Side-chain swaps in a minibinder against FlbD

The starting design is a helical minibinder of 86 residues, modelled with its first two helices lying against the strands and loops of the flagellar protein FlbD from Cellulomonas.

Target sequence: MIVVTRLTGDRFGINSDLIQRVESAPDTIVTLVDGTKYIVAEPLVEIISLIDERAAQVLARSQELRSTARLMAVPDRDDDERIEPPLPLRPRSV

Starting design: SSSLLEWFKYRYKYIMGDPPINFETVKDFLEAAEVKLKKRGVSDSILEKFDQLSAKVEELYKNGASDEDIKKALDQLVDFVVKELA

On binder helix 1, W7, Y10, R11 and Y14 meet the target between E23 and I29, with further contacts to target K37 and I39. In the following loop, binder D18 pairs with target K37 and binder N22 hydrogen-bonds to target T36. Helix 2 bonds to the target backbone through binder T25 and D28, and also reaches target R6, L7 and T8.

All structures and binding effects here come from computation, not from measurement. Each mutant carries swaps in the binder and is compared with the parent sequence, the best design so far.

The first mutant combines N22->E, A32->V and V35->P, and is a far poorer predicted binder. In the parent sequence these positions contact target T36, L7 and T8, respectively, but the mutant cannot be placed reliably. Proline within helix 2 may disrupt its backbone hydrogen bonds, though the other swaps could share the blame.

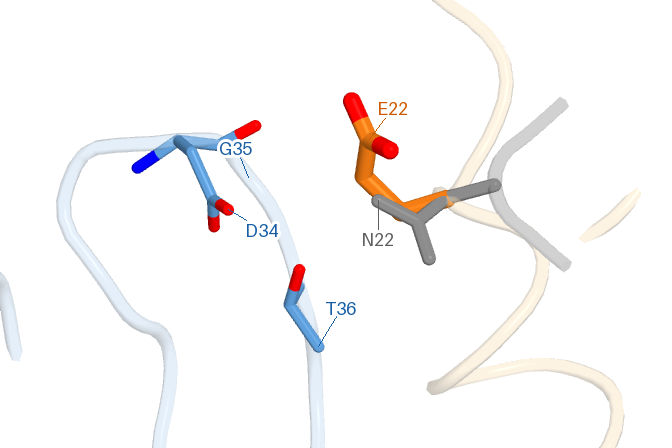
N22->E laid onto the parent's pose near target D34, G35 and T36, with the old side chain gray, the new one orange and target residues blue. Here and below, any dashes link polar atoms that lie close in one sampled model; the text goes by what most predictions agree on, which may be fewer bonds.

With Y14->I and E24->P, predicted affinity falls steeply. Binder Y14 hydrogen-bonds to target E23 and rests on I29 and K37, while binder E24 hydrogen-bonds to target Y38. Neither new side chain can form such bonds, but without a dependable model of the complex the cause stays open.

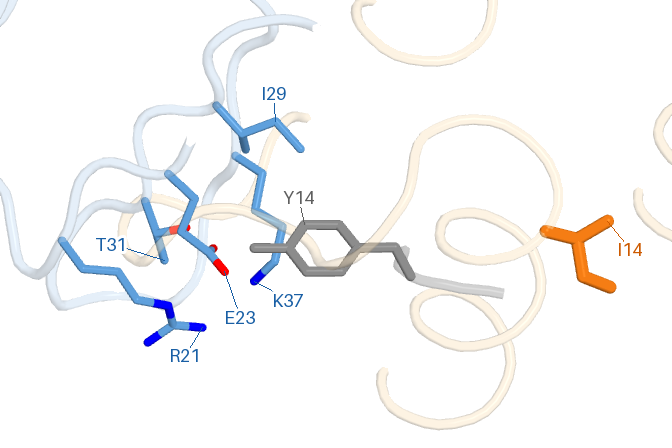
Y14->I laid onto the parent's pose, among target E23, I29 and K37.

The set R11->L, D18->E and A32->L is computed to be highly unfavorable. It alters the residues that bond to the backbone of target A25, pair with target K37 and touch target L7. No trustworthy pose emerges. Leucine may be too bulky for the alanine's place, but its effect is not isolated.

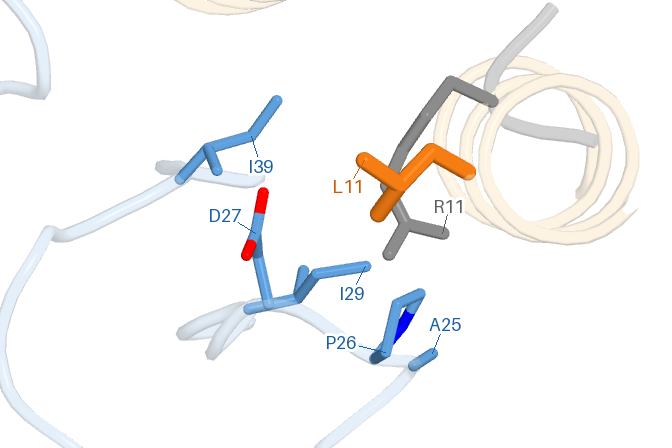
R11->L beside target A25, I29 and I39.

A mutant bearing Y10->F, Y14->V and E24->Y is expected to be a weaker binder. Binder F10 only grazes target A25. Binder V14 keeps target K37 but loses E23 and I29, and binder Y24 hardly reaches target T36 and Y38. Contact thins at all three sites, so the loss may be shared.

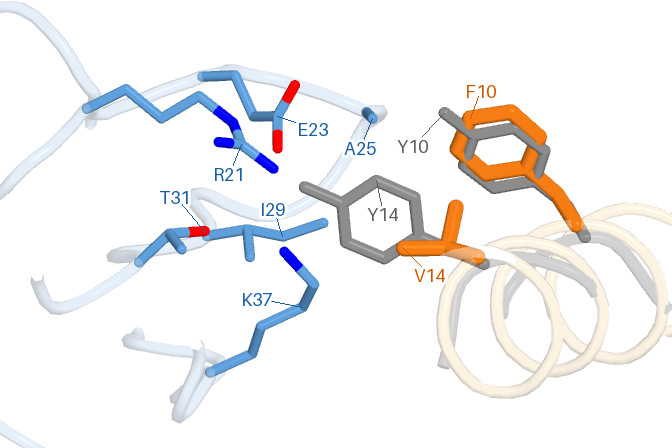
Y14->V and Y10->F with target E23, A25, I29 and K37.

On its own, A32->V is inferior by the score. Valine keeps the alanine's contact with target L7 and adds I39, while binder E24 loses its packing against target T36. The branched side chain perhaps nudges helix 2 out of place. An added hydrophobic contact does not guarantee a better fit.

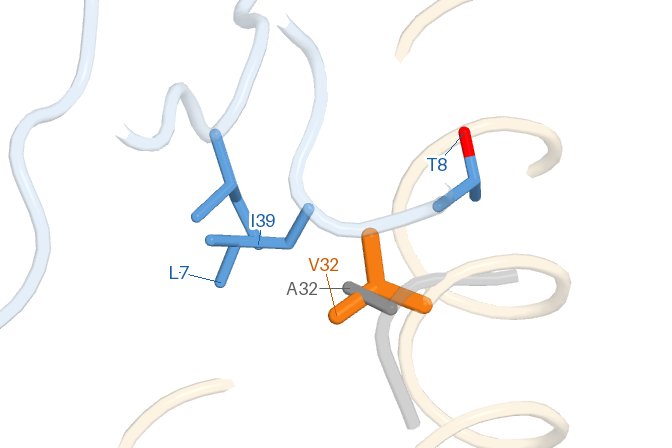
A32->V next to target L7, T8 and I39.

Pairing E24->M with A32->P gives a much poorer predicted binder. The original residues lie against target T36, Y38 and L7, and the mutant's placement is uncertain. Position 32 is well inside helix 2, where proline's missing amide hydrogen would plausibly do harm, although the methionine may contribute.

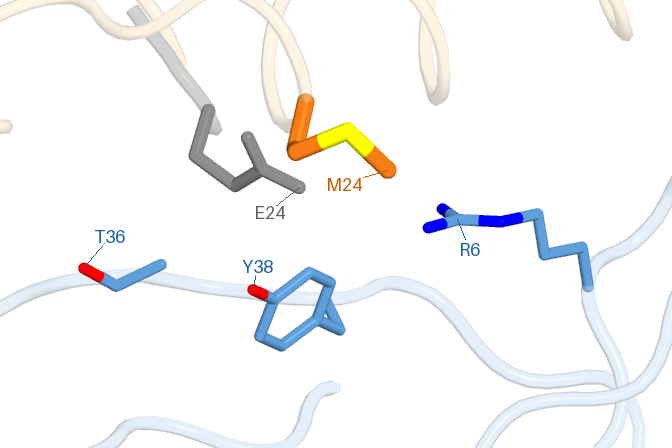
E24->M near target R6, T36 and Y38.

With E24->Q and D28->I, predicted affinity drops sharply. Binder D28 forms a salt bridge with target R6, lies against Y38 and hydrogen-bonds to the backbone of I39. The mutant has no reliable pose. Isoleucine might leave that backbone group without a polar partner, but the glutamine cannot be cleared.

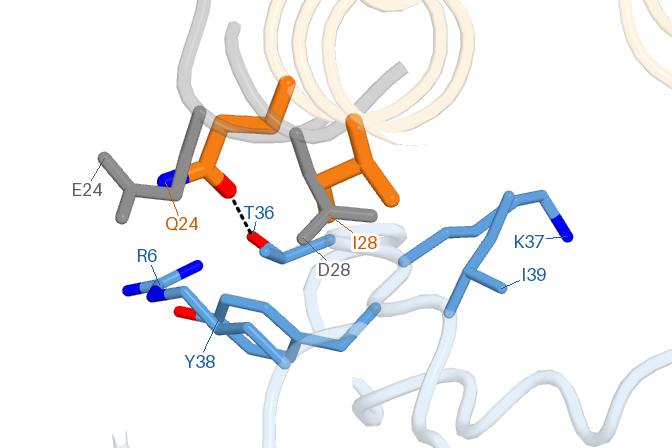
D28->I and E24->Q with target R6, T36, Y38 and I39.

The single swap N22->D is computed to be unfavorable. The asparagine hydrogen-bonds to target T36, whereas the aspartate's contacts cannot be assigned with confidence. Aspartate has nearly the same shape, which suggests that the lost amide donor matters, or that a negative charge is unwelcome near target D34.

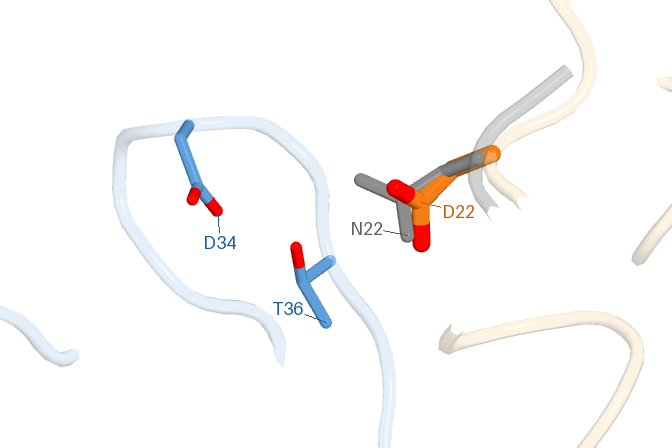
N22->D beside target D34 and T36.

Together, D28->E and V35->I leave predicted affinity about level. Binder E28 retains the salt bridge to target R6 and the bond to the I39 backbone. Binder I35 reaches target L7 as well as T8, but binder A32 loses L7. The gains and losses seem to cancel, and neither swap is kept.

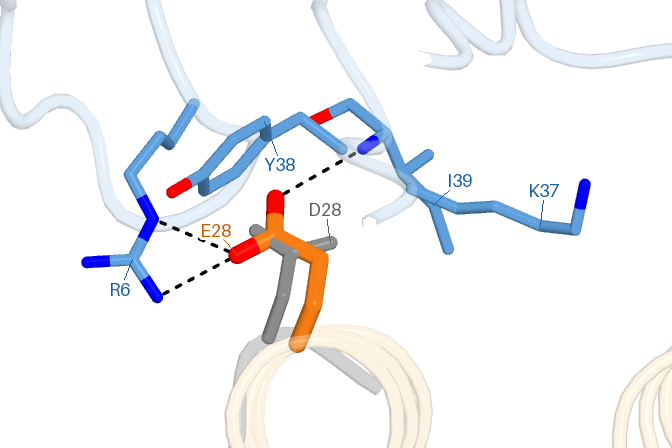
D28->E among target R6, Y38 and I39.

The mutant with E24->Q and T25->W is far inferior by the score. Binder T25 sits against target K37 and hydrogen-bonds to its backbone, a close approach that probably leaves little room for tryptophan. This remains an inference, since no convincing complex is found and position 24 changes too.

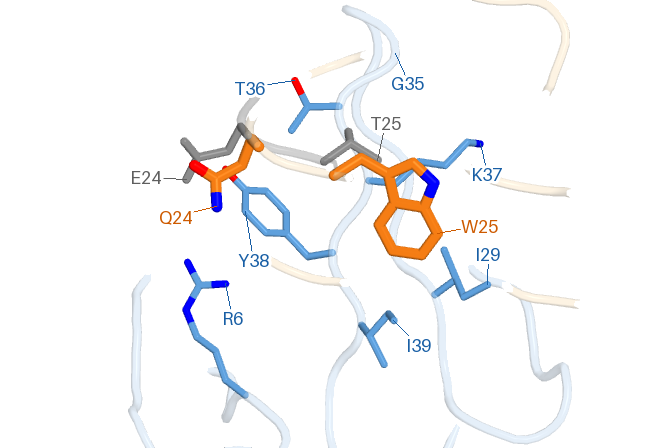
T25->W and E24->Q along target T36, K37 and Y38.

Combining Y14->F with T25->I is expected to give a much weaker binder. Each swap removes a hydroxyl from a residue that hydrogen-bonds to the target, at E23 and the K37 backbone respectively. The mutant cannot be positioned with confidence, so the two effects stay entangled.

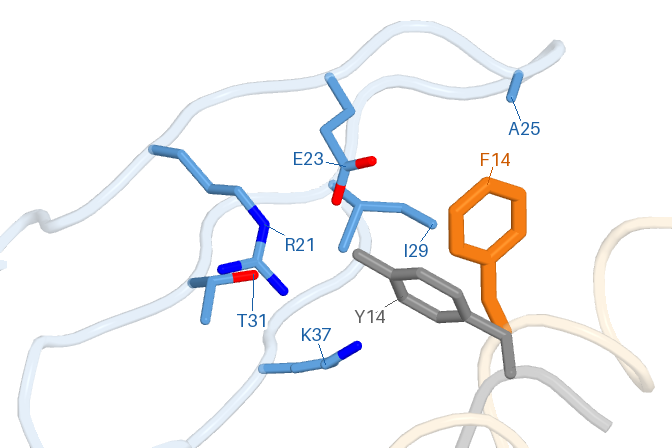
Y14->F near target E23, I29 and K37.

With D28->S, predicted affinity rises, and this mutant becomes the parent sequence. Serine gives up the salt bridge to target R6 but keeps the Y38 contact and the hydrogen bond to the I39 backbone. Binder A32 now touches target I39 too. The backbone bond appears to matter more than the charge, and a smaller residue may let helix 2 settle closer.

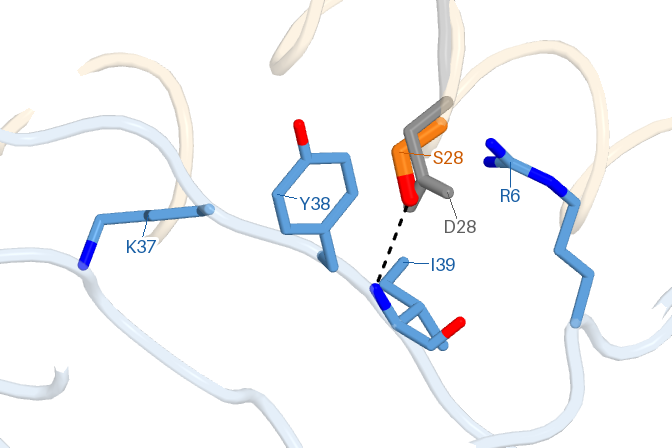
D28->S with target R6, Y38 and I39.

The swap F80->Y is computed to be roughly neutral and is not carried forward. This position is on binder helix 4, where neither ring makes lasting contact with the target, so the added hydroxyl presumably has nothing to offer the interface.

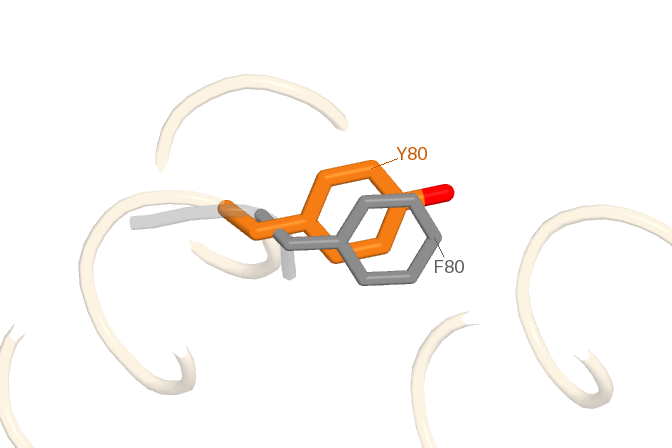
F80->Y, with no target residue close enough to draw.

After E31->Y, the score is essentially unchanged, and the parent sequence stays. A salt bridge to target R6 gives way to packing against R6 and T8. Binder E24 takes over the pairing with target R6, while binder D18 loses its salt bridge to target R21 and its packing on K37. It looks like an even trade.

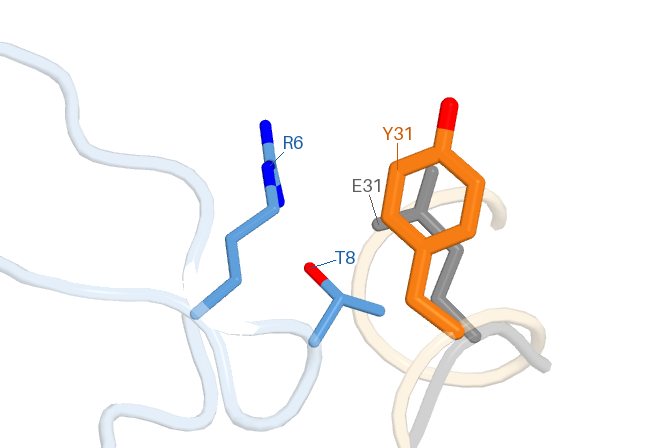
E31->Y beside target R6 and T8.

By itself, T25->P is computed to be strongly unfavorable. Proline has neither a hydroxyl nor a backbone amide hydrogen, so it probably cannot keep the threonine's bond to the backbone of target K37. The mutant's contacts are uncertain, but this reading also fits the tryptophan and isoleucine mutants, which lack the hydroxyl too.

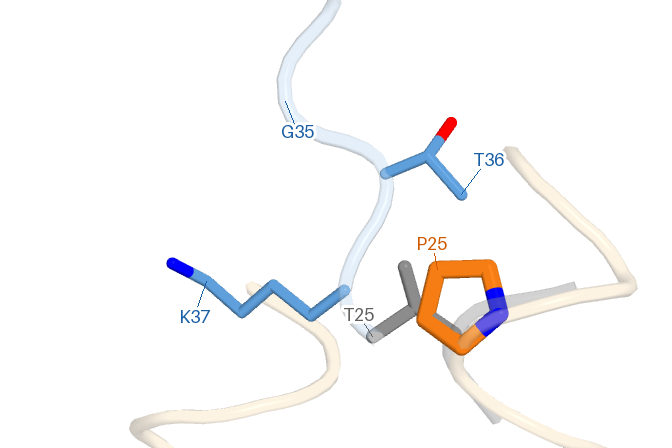
T25->P next to target G35, T36 and K37.

The pair R11->E and Y14->L yields a comparable predicted binder and is not retained. Binder E11 still lies against target I29 and I39, but loses the A25 backbone bond and brings negative charge near D27. Binder L14 loses the hydrogen bond to target E23 and the K37 contact. New packing of binder F29 on target I39 may compensate. Neither original side chain seems indispensable.

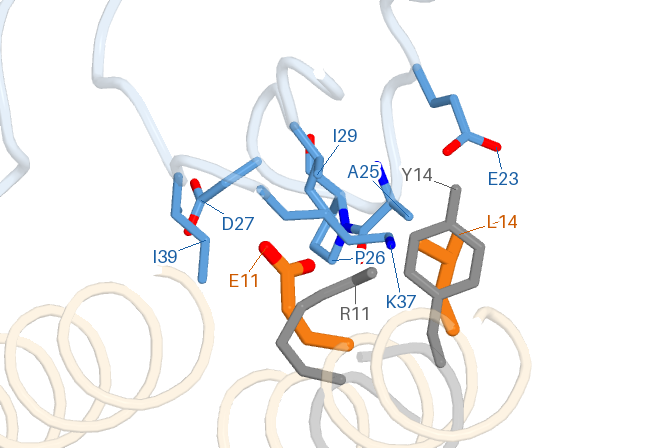
R11->E and Y14->L among target E23, A25, D27, I29 and I39.

A mutant with Y14->T and E24->P is a better predicted binder and takes over as the parent sequence. Binder T14 loses the bond to target E23 and only brushes I29 and K37. Binder P24 rests on target T36 as well as Y38, and sits at the start of helix 2, where proline is usually easy to accommodate. The same proline fared badly alongside Y14->I, before D28->S was present, so context seems to matter. The contacts alone do not explain the gain.

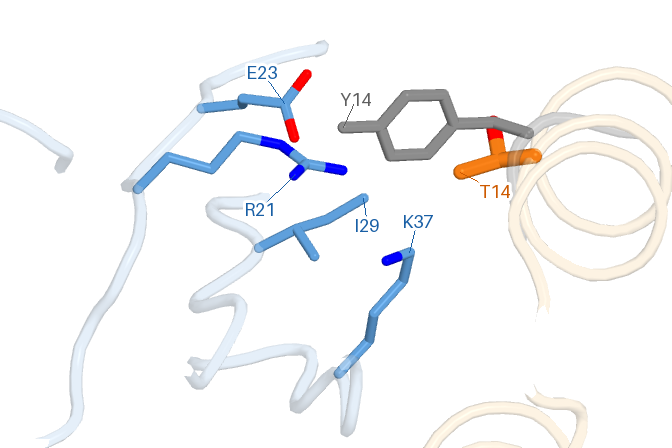
Y14->T near target R21, E23, I29 and K37.

When N22->K joins E31->D, predicted affinity falls. Binder K22 lies against target D34 and T36 but lacks the asparagine's hydrogen bond. The shorter binder D31 touches target T8 instead of pairing with R6, and binder D18 loses its salt bridge to target R21 and its packing on K37. Any of these losses could contribute, though the first is consistent with the result for N22->D.

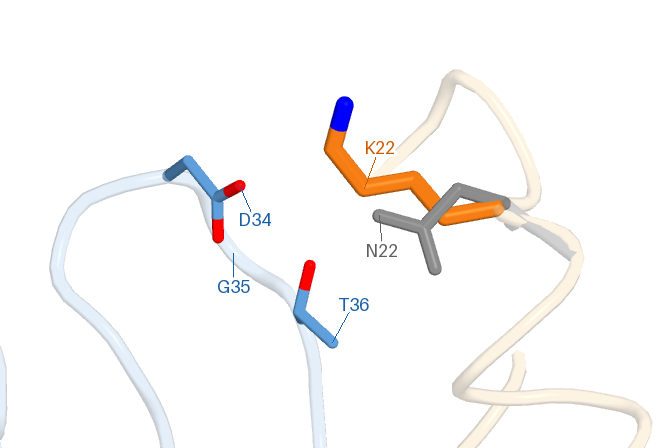
N22->K beside target D34, G35 and T36.

The combination R11->T, G17->R and K72->R is expected to be a much stronger binder, and all three swaps are kept. Binder T11 preserves the bond to the backbone of target A25 and touches I39 in place of I29. Where glycine made no lasting contact, binder R17 forms a salt bridge with target E23, despite the nearby positive charges of target R21 and K37. Position 72, on helix 4, has no persistent target contact before or after. Binder W7 gains packing on target P26 and binder T14 settles against target A25 and I29, while binder E31 loses its salt bridge to target R6. Helix 1 may be seated more snugly, but no single swap can be credited.

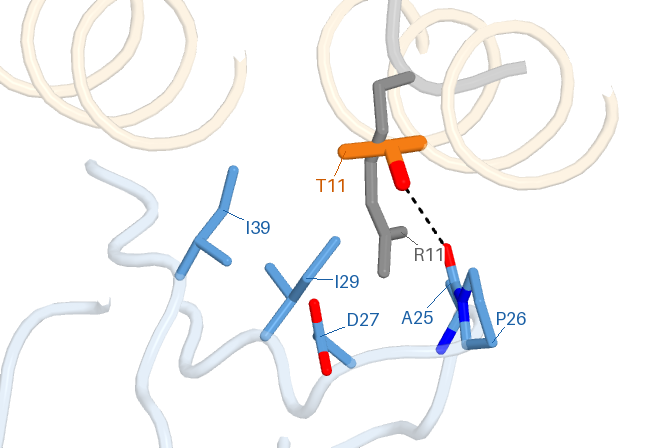
R11->T with target A25, P26, I29 and I39.

This last mutant is the best design overall, and a far better predicted binder than the start, with a confidently modelled interface. It carries R11->T, Y14->T, G17->R, E24->P, D28->S and K72->R.

Final design: SSSLLEWFKYTYKTIMRDPPINFPTVKSFLEAAEVKLKKRGVSDSILEKFDQLSAKVEELYKNGASDEDIKRALDQLVDFVVKELA

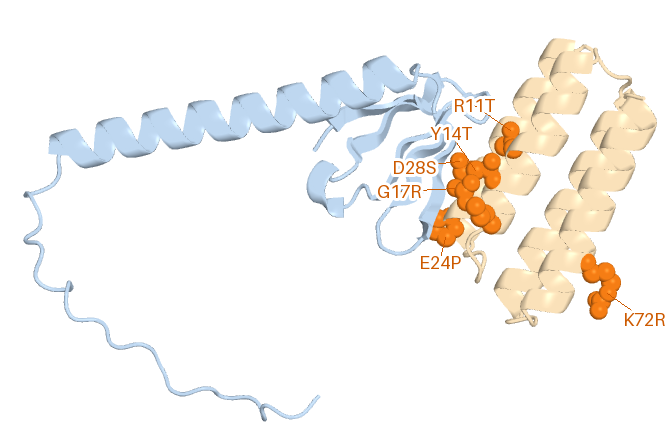
The whole final complex, with the target pale blue, the binder pale orange and the side chains that differ from the start as orange spheres.

Against this target, the predictions favor small polar side chains that hydrogen-bond to its backbone: binder T25 to target K37, binder S28 to target I39 and binder T11 to target A25. They also favor asparagine at binder position 22, bonded to target T36, and a small alanine at 32, which joins binder F29 and V35 in covering target L7 and I39. Around these, the best model pairs binder R17 with target E23, binder D18 with target R21 and K37, and binder W7 and K36 with target D27, though none of these is tested alone. A salt bridge to target R6 appears dispensable, as do large side chains at binder positions 11 and 14.

The predictions argue against replacing binder N22 or T25 and against enlarging A32. From combined swaps, and so less firmly, they also disfavor a nonpolar residue at 28 and proline within helix 2 at 32 or 35, although proline can be accommodated at 24, where that helix begins.